The starting design was a 78-residue minibinder against an acyltransferase domain-containing protein from Streptomyces. All structures and binding outcomes described here were computed by a model, and none was measured.

Target sequence: MEPSVVVGHSQGEIAAACVAGGLSLEDGARVVALRSRLVLERLAGHGGMMSVSLPVERAEQLLAEYAGRVSAAAVNSPGSVVVAGDPDALDELQAVCEADGVRARRVAVDYASHTAHVEAIEAELLEALAPVKPQSGTVPFYSSATGGFIDTATMDAGYWYRNLRGRVGFEPAVRALLDHGAGCFLEMSPHPVLTMAVE

Starting design: GIDRLVERFRRNGIEVVKSREYEYVYEVKIRVDLENLDTIMDIVQDFQEEEGLHPGDSLKSAYLVDGELFMNIILLKR

The predicted pose of the binder on its target:
């Protein structure tokens, strides 16, 4: 049974794009491998990530005092976000959370995806991924990076940079899909991909 | 192993549709709703920590079938 919509979480969007028919397996593998290499070579050792048991609005209020050092990297669920940034700032924030009885748990990574740290590898990533040839797929794709349906033909190197740099809106995507259902999404999109499923 | 992950999902009322353990991969497919999403993320993070898995080596995606949302979670063992 084929899905009526797919959505990915961060690098899970690469796999979702392959399922949707927007990326060849070769290009999907290229994106995963080259992106992971740059993160490990250039960003590892310089950041961190931490899950915080708060709704995003509450987390953003705390993060106001950490502007430039910590930001909301992923909105994963109604009561949980991942924050990311400078390791010292994350340690400070963790102590604040613990004092307030808020669970905050470092993720076992030493880089800060989905933050300004990623800007350091933009040019290299765009160059490495320039050969990627995305195409329009056959399954509707809802982007947790942009917060809506997109044509997978637009998933060029620039998209995969923005996917790594920008905040992951996974909970909003789940909410949107559950609120509207498959039938409602098809009617809301005049995209030829959605209508081609007739035959 | 994967039996422990599946047991935790089920114990928390989360439907596991499919589970497989390969030599290098854990794969689970579960039903998702907004009420269970917090618990799902906690269970996955706990499992990754206990098994010593690198969080950046996971692939999470979801797909909608007949108005129901399913999440496919792939965790690399190393």
């Amino acid at each position: 049974m084929e899905p009526s919509v797919v959505v990915g979480h961060s690098q899970g969007e690469i796999a979702a794009a392959c399922v949707a028919g927007g990326l060849s397996l070769e290009d999907g593998a290229r994106v995963v491998a080259l992106r992971s290499r740059l993160v490990l070579e250039r960003l590892a050792g310089h950041g961190g990530m931490m899950s915080v048991s708060l709704p995003v609005e509450r987390a953003e209020q705390l993060l106001a005092e950490y502007a430039g050092r910590v930001s909301a990297a992923a909105v994963n669920s109604p009561g949980s976000v991942v924050v990311a940034g400078d390791p010292d700032a994350l340690d400070e924030l963790q102590a604040v959370c613990e004092a307030d009885g808020v669970r905050a748990r470092r993720v076992a990574v030493d880089y800060a995806s989905h933050t300004a740290h990623v800007e350091a590898i933009e040019a290299e990533l765009l160059e490495a991924l320039a050969p990627v040839k995305p195409q329009s797929g056959t399954v509707p794709f809802y982007s947790s990076a942009t917060g809506g349906f997109i044509d997978t033909a637009t998933m060029d190197a620039g998209y995969w940079y923005r996917n790594l740099r920008g905040r992951v809106g996974f909970e909003p995507a789940v909410r949107a899909l559950l609120d509207h259902g498959a039938g409602c999404f098809l009617e809301m999109s005049p995209h030829p991909v959605l209508t081609m499923a007739v035959e | 192993g994967i039996d422990r992950l599946v047991e935790r999902f089920r114990r928390n009322g989360i439907e596991v549709v499919k589970s497989r353990e390969y030599e290098y991969v854990y794969e689970v497919k579960i039903r998702v709703d907004l009420e269970n999403l917090d618990t799902i993320m906690d269970i996955v993070q706990d499992f990754q920590e206990e098994e010593g898995l690198h969080p950046g080596d996971s692939l999470k995606s979801a797909y909608l079938v007949d108005g129901e949302l399913f999440m496919n979670i792939i965790l690399l063992k190393r």

The binder sat on the target mainly through its third strand and second helix. The strand paired with the target's Ser4 to His9 stretch through backbone hydrogen bonds from Lys60, Ala62 and Leu64. On the helix, Leu37 and Met41 lay against a patch that included target Pro78, Phe170 and Val174. Binder Asp38 and Gln45 hydrogen-bonded to target Ser77 and Ser51, respectively, while Asp46 and Glu49 formed salt bridges with target Arg105. The binder loop between helix and strand reached target Gln11 and the Val107 to Tyr111 region.

## Trial 1: V65Y

V65Y gave a predicted gain over the starting design. On the binder's third strand, Val65 had rested against target Met1 and Pro3. Tyrosine kept those contacts and added Glu2, although neighbouring Leu64 lost touch with target Ala182. The larger ring probably covered the target's N-terminal residues more fully. This variant became the running best.

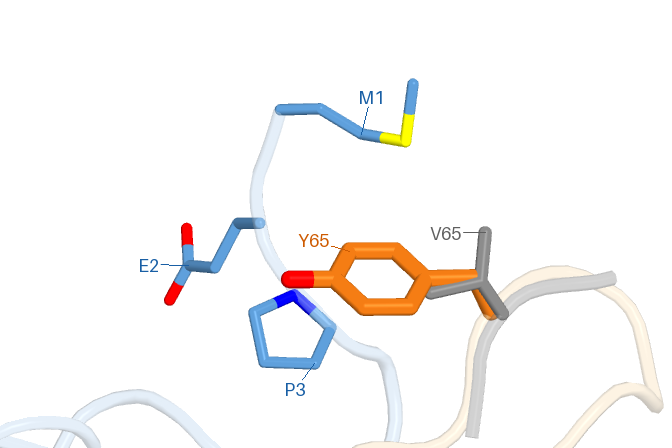
V65Y beside target Met1, Glu2 and Pro3, with the old side chain in gray, the new one in orange and target residues in blue. Dashes in these pictures mark polar contacts in a single prediction; the description keeps to bonds found in a majority of the models.

## Trial 2: L37W

Predicted affinity fell sharply with L37W. The binder's helical Leu37 had fitted among target Ser77, Pro78, Glu171 and Val174, whereas tryptophan met His9, Asn76 and Phe170. The pose shifted, and binder Asp38 traded its hydrogen bond with target Ser77 for one with Ser53. The indole was probably too bulky for the space leucine had filled.

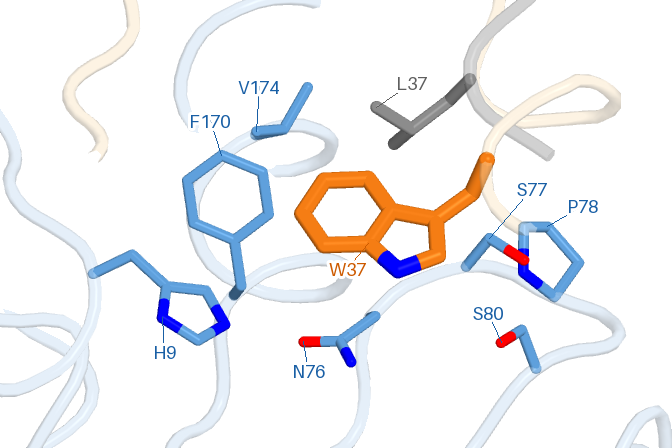
L37W with nearby target residues, including His9, Asn76, Pro78 and Phe170.

## Trial 3: A62F+Y65F

A62F+Y65F scored far below the running best. Binder Ala62 had paired with the backbone of target Val7, and Tyr65 had covered the target's N-terminus, but the variant could not be placed reliably, so its contacts are unknown. A ring in place of a methyl group may have crowded the strand pairing, though the missing hydroxyl at position 65 could also have mattered.

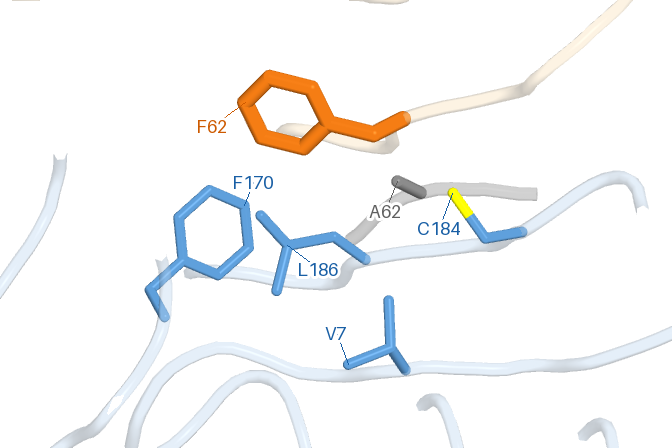
A62F near target Val7, Phe170, Cys184 and Leu186.

## Trial 4: D57L+Y65V

D57L+Y65V brought a predicted loss. At binder loop position 57, leucine only grazed target Gln11, as aspartate had. Restoring Val65 kept the contacts with target Met1 and Pro3 but gave up Glu2. Since this reversed the substitution from trial 1, losing tyrosine was the likelier cause, although Leu57 may have contributed.

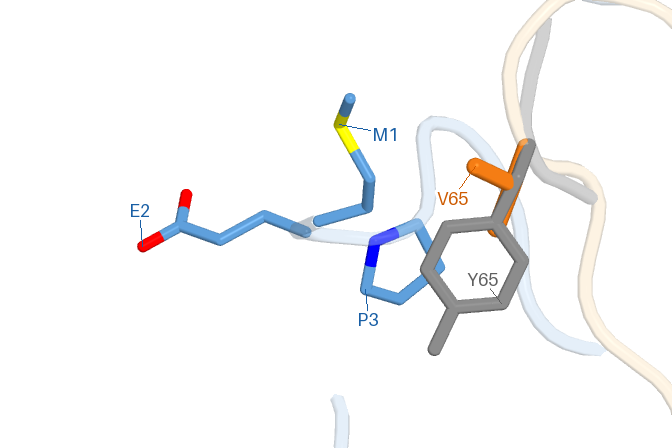
Y65V next to target Met1, Glu2 and Pro3.

## Trial 5: G56K+L69T

Predicted affinity decreased with G56K+L69T. In the binder's loop, lysine preserved Gly56's backbone hydrogen bond to target Gln11. On the fourth strand, Leu69 had touched target Val174 and Leu178, while threonine touched Leu177 and Leu178. Binder Tyr63 and Tyr65 also lost contact with target Val19 and Pro3, respectively. A small polar residue may have suited the hydrophobic helix face less well, or the loop may have needed glycine's flexibility.

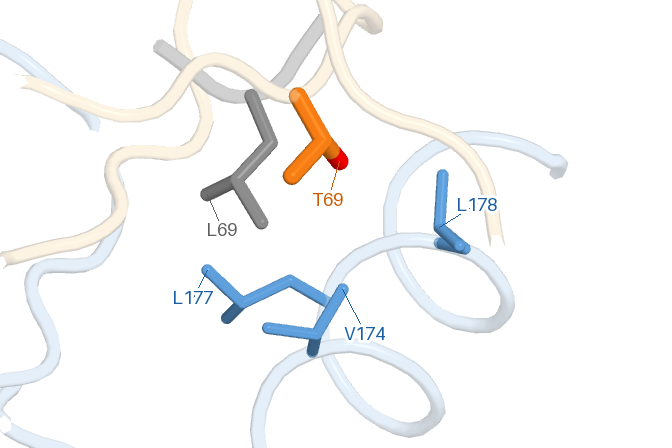
L69T beside target Val174, Leu177 and Leu178.

## Trial 6: H54T

H54T left predicted affinity about the same. Binder His54, in the loop, had leaned on target Tyr111. Threonine met Val109 instead, and adjacent Pro55 drew away from target Ala108 and Val109. The loop seemed able to rearrange its contacts at little cost, and the running best kept histidine.

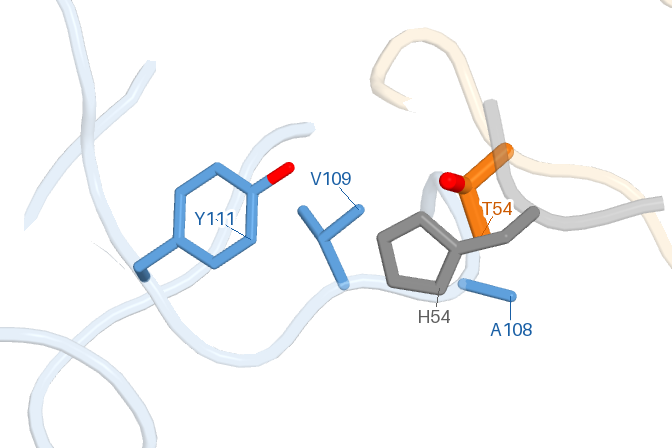
H54T with target Ala108, Val109 and Tyr111.

## Trial 7: E68R

E68R scored about level with the running best. Neither glutamate nor arginine at this position on the binder's fourth strand made a lasting contact with the target, which probably explains why reversing the charge mattered so little. Binder Leu64 lost its contact with target Gly181, and the substitution was not kept.

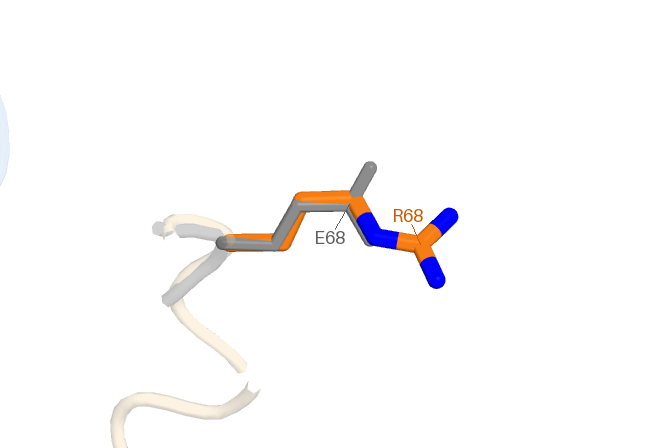
E68R, with no target residue close enough to be drawn.

## Trial 8: P55A

There was no clear predicted gain or loss from P55A. Binder Pro55 had nestled against the target loop at Val107, Ala108 and Val109, whereas alanine made a backbone hydrogen bond with Ala108. Unlike proline, alanine has an amide hydrogen to donate, and the new bond may have offset the lost packing. Proline stayed.

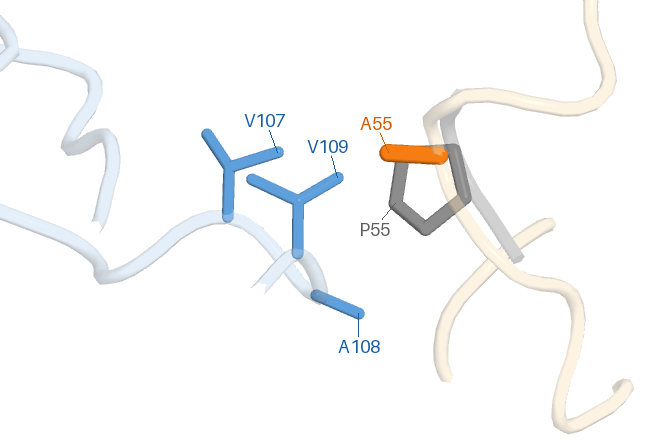
P55A beside target Val107, Ala108 and Val109.

## Trial 9: L37H+A62Q

A large predicted loss followed L37H+A62Q. Binder Leu37 had sat against target Pro78 and Val174, and Ala62 had paired with target Val7. With no dependable pose for the variant, the new contacts could not be read. Both substitutions put larger, more polar groups into the middle of the interface, and either could have disrupted it.

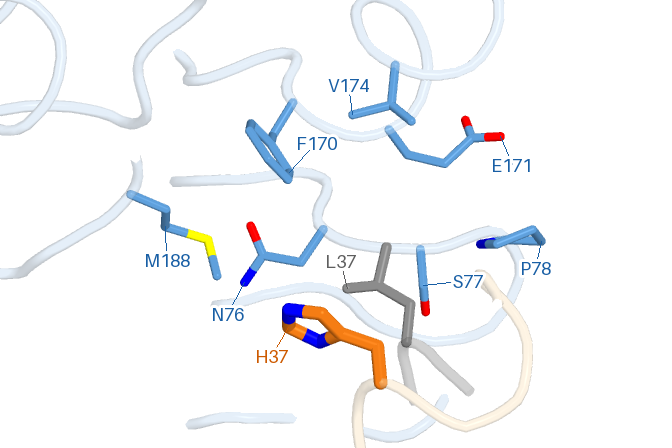
L37H among target residues including Ser77, Pro78, Phe170 and Val174.

## Trial 10: D57E

Predicted affinity held steady with D57E. Like aspartate, glutamate in this binder loop position only brushed target Gln11. The extra methylene kept the charge and found no new partner, so the running best remained the V65Y design.

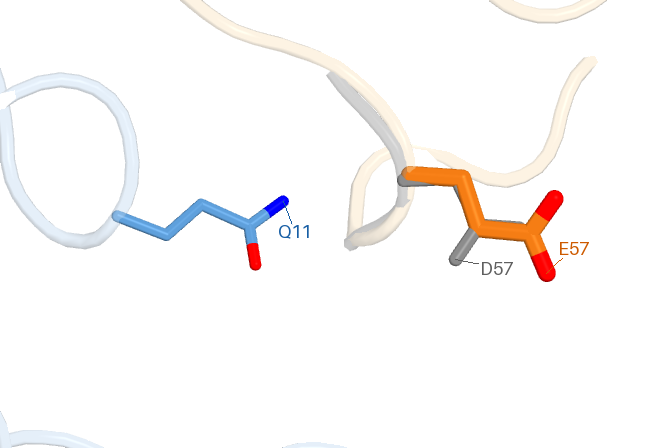
D57E near target Gln11.

## Trial 11: L59E+S61V

Predicted affinity rose with L59E+S61V, both on the binder's third strand. Leu59 had rested on target Gln11, while glutamate only skimmed Ala15. Ser61 had made glancing contact with target Val7, Gly8, Gly12 and Ala16, whereas valine settled against Gly12 and Ala16. Binder Leu34 also gained contact with target Val174. Valine favours strands and plausibly fitted these small helix residues better, but neither substitution was tried alone. Both joined Tyr65 in the new running best.

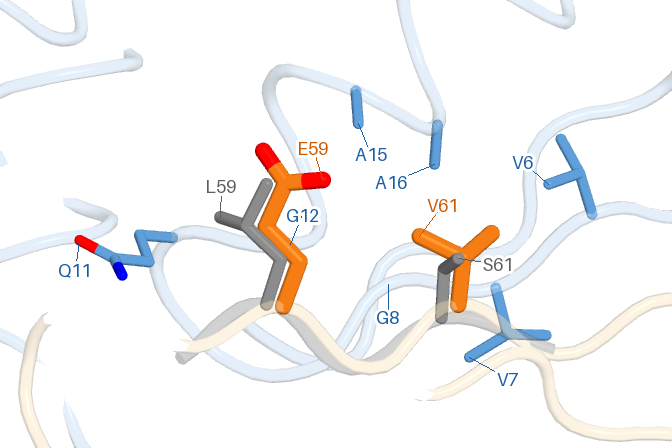
S61V and L59E with target residues including Gln11, Gly12, Ala15 and Ala16.

## Trial 12: P55A

Tried on the new running best, P55A again made little difference to predicted affinity. The binder loop once more exchanged proline's packing on target Val107 to Val109 for a backbone hydrogen bond with Ala108. Binder Gln45 also gained a hydrogen bond to target Arg105. The repeat suggested a roughly even trade, and proline was retained.

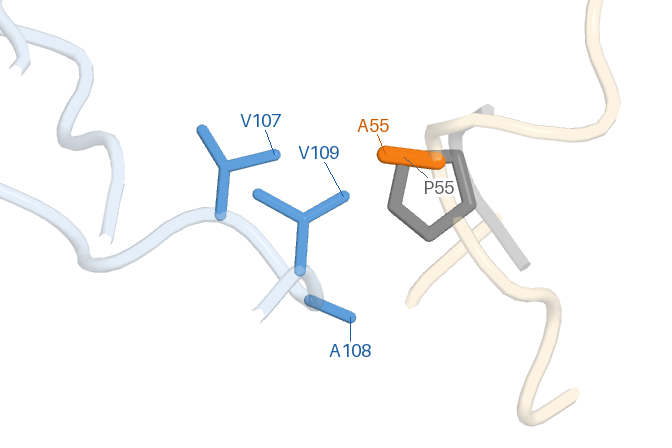
P55A alongside the target's Val107, Ala108 and Val109.

## Trial 13: D42E+H54T

D42E+H54T scored neither clearly above nor below the running best. On the binder's helix, Asp42 had formed salt bridges with target Arg103 and Arg105, and glutamate kept only the one to Arg103. Thr54 touched target Ala108 in place of Tyr111, while Pro55 again lost Ala108 and Val109. Other binder acids still engaged Arg105, which may have cushioned the change. Neither substitution was carried forward.

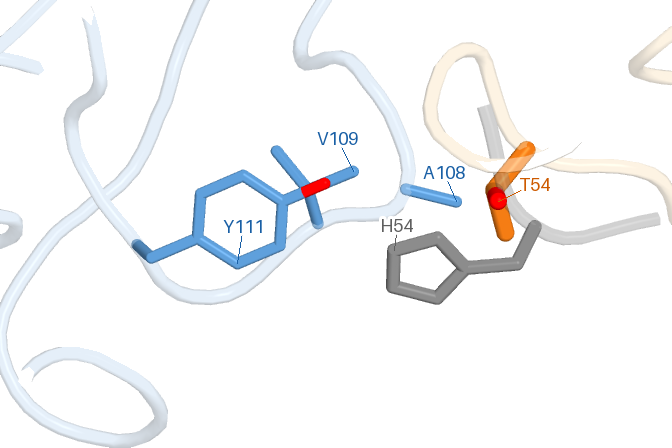
H54T near target Ala108, Val109 and Tyr111.

## Trial 14: L34F

L34F was expected to reduce affinity. On the binder's second helix, Leu34 had lain against target Val174 and Arg175. Phenylalanine kept Arg175 and reached Pro78 and Glu171 but left Val174, and binder Leu64 lost target Gly181. The rigid, flat ring probably matched this surface less well than leucine, despite touching more of it.

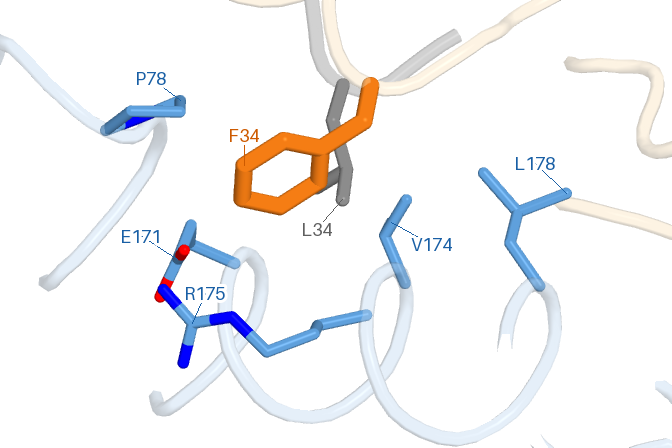
L34F with target Pro78, Glu171, Val174, Arg175 and Leu178.

## Trial 15: K60E+A62Y

With K60E+A62Y, predicted affinity decreased steeply. The backbones of binder Lys60 and Ala62 had paired with target His9 and Val7. In a different pose, Glu60 and Tyr62 paired with target Met188 and Leu186 instead, with the tyrosine also against Phe170. Extra bulk at position 62 may have displaced the strand, although the charge reversal at 60 could have shared the responsibility.

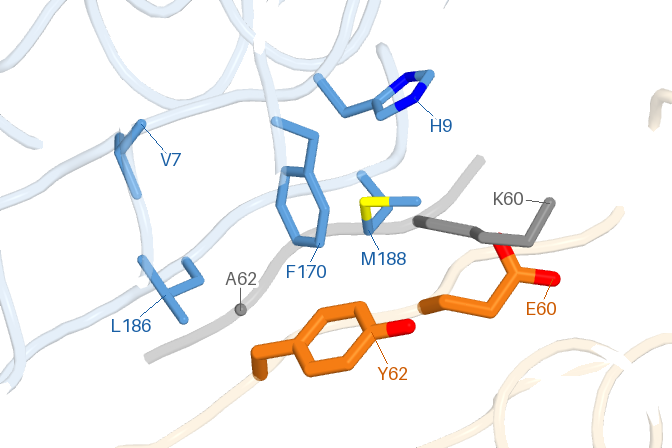
A62Y and K60E with target Val7, His9, Phe170, Leu186 and Met188.

## The final design

The best design overall came from trial 11. It carried L59E+S61V+V65Y and scored far above the start, with a confidently predicted interface.

Final design: GIDRLVERFRRNGIEVVKSREYEYVYEVKIRVDLENLDTIMDIVQDFQEEEGLHPGDSEKVAYLYDGELFMNIILLKR

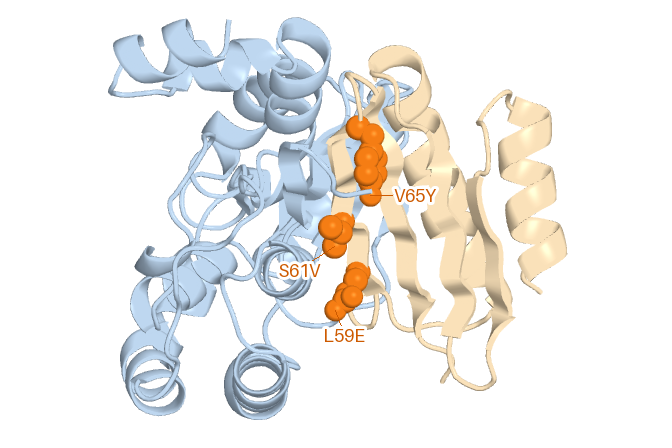
The final complex, with the target in pale blue, the binder in pale orange and the side chains changed from the start as orange spheres.

## What this target wants

The predictions favoured a binder strand paired with the target's Ser4 to His9 stretch through positions 60, 62 and 64. Tyrosine at 65, covering the target's N-terminus, was the only substitution to give a predicted gain alone. Valine at 61, against target Gly12 and Ala16, was favoured together with glutamate at 59. Alanine appeared safest at 62, since every variant with a larger residue there showed a large predicted loss, though each carried a second substitution.

On the binder's helix, the predictions favoured leucine at 34 and 37, against target Val174 and its neighbours, and argued against aromatic replacements. Met41, Met71 and, more tentatively because its replacement was never isolated, Leu69 are worth keeping as hydrophobic cover for target Phe170 and Val174. The best design also retained Asp38 and Gln45 for hydrogen bonds, and acids at 42, 46 and 49 facing target Arg105. Binder positions 54, 55 and 68 tolerated the substitutions tried, as 57 did glutamate, but offered no predicted gain. Above all, the predictions argued against bulk that displaces the helix or breaks the strand pairing.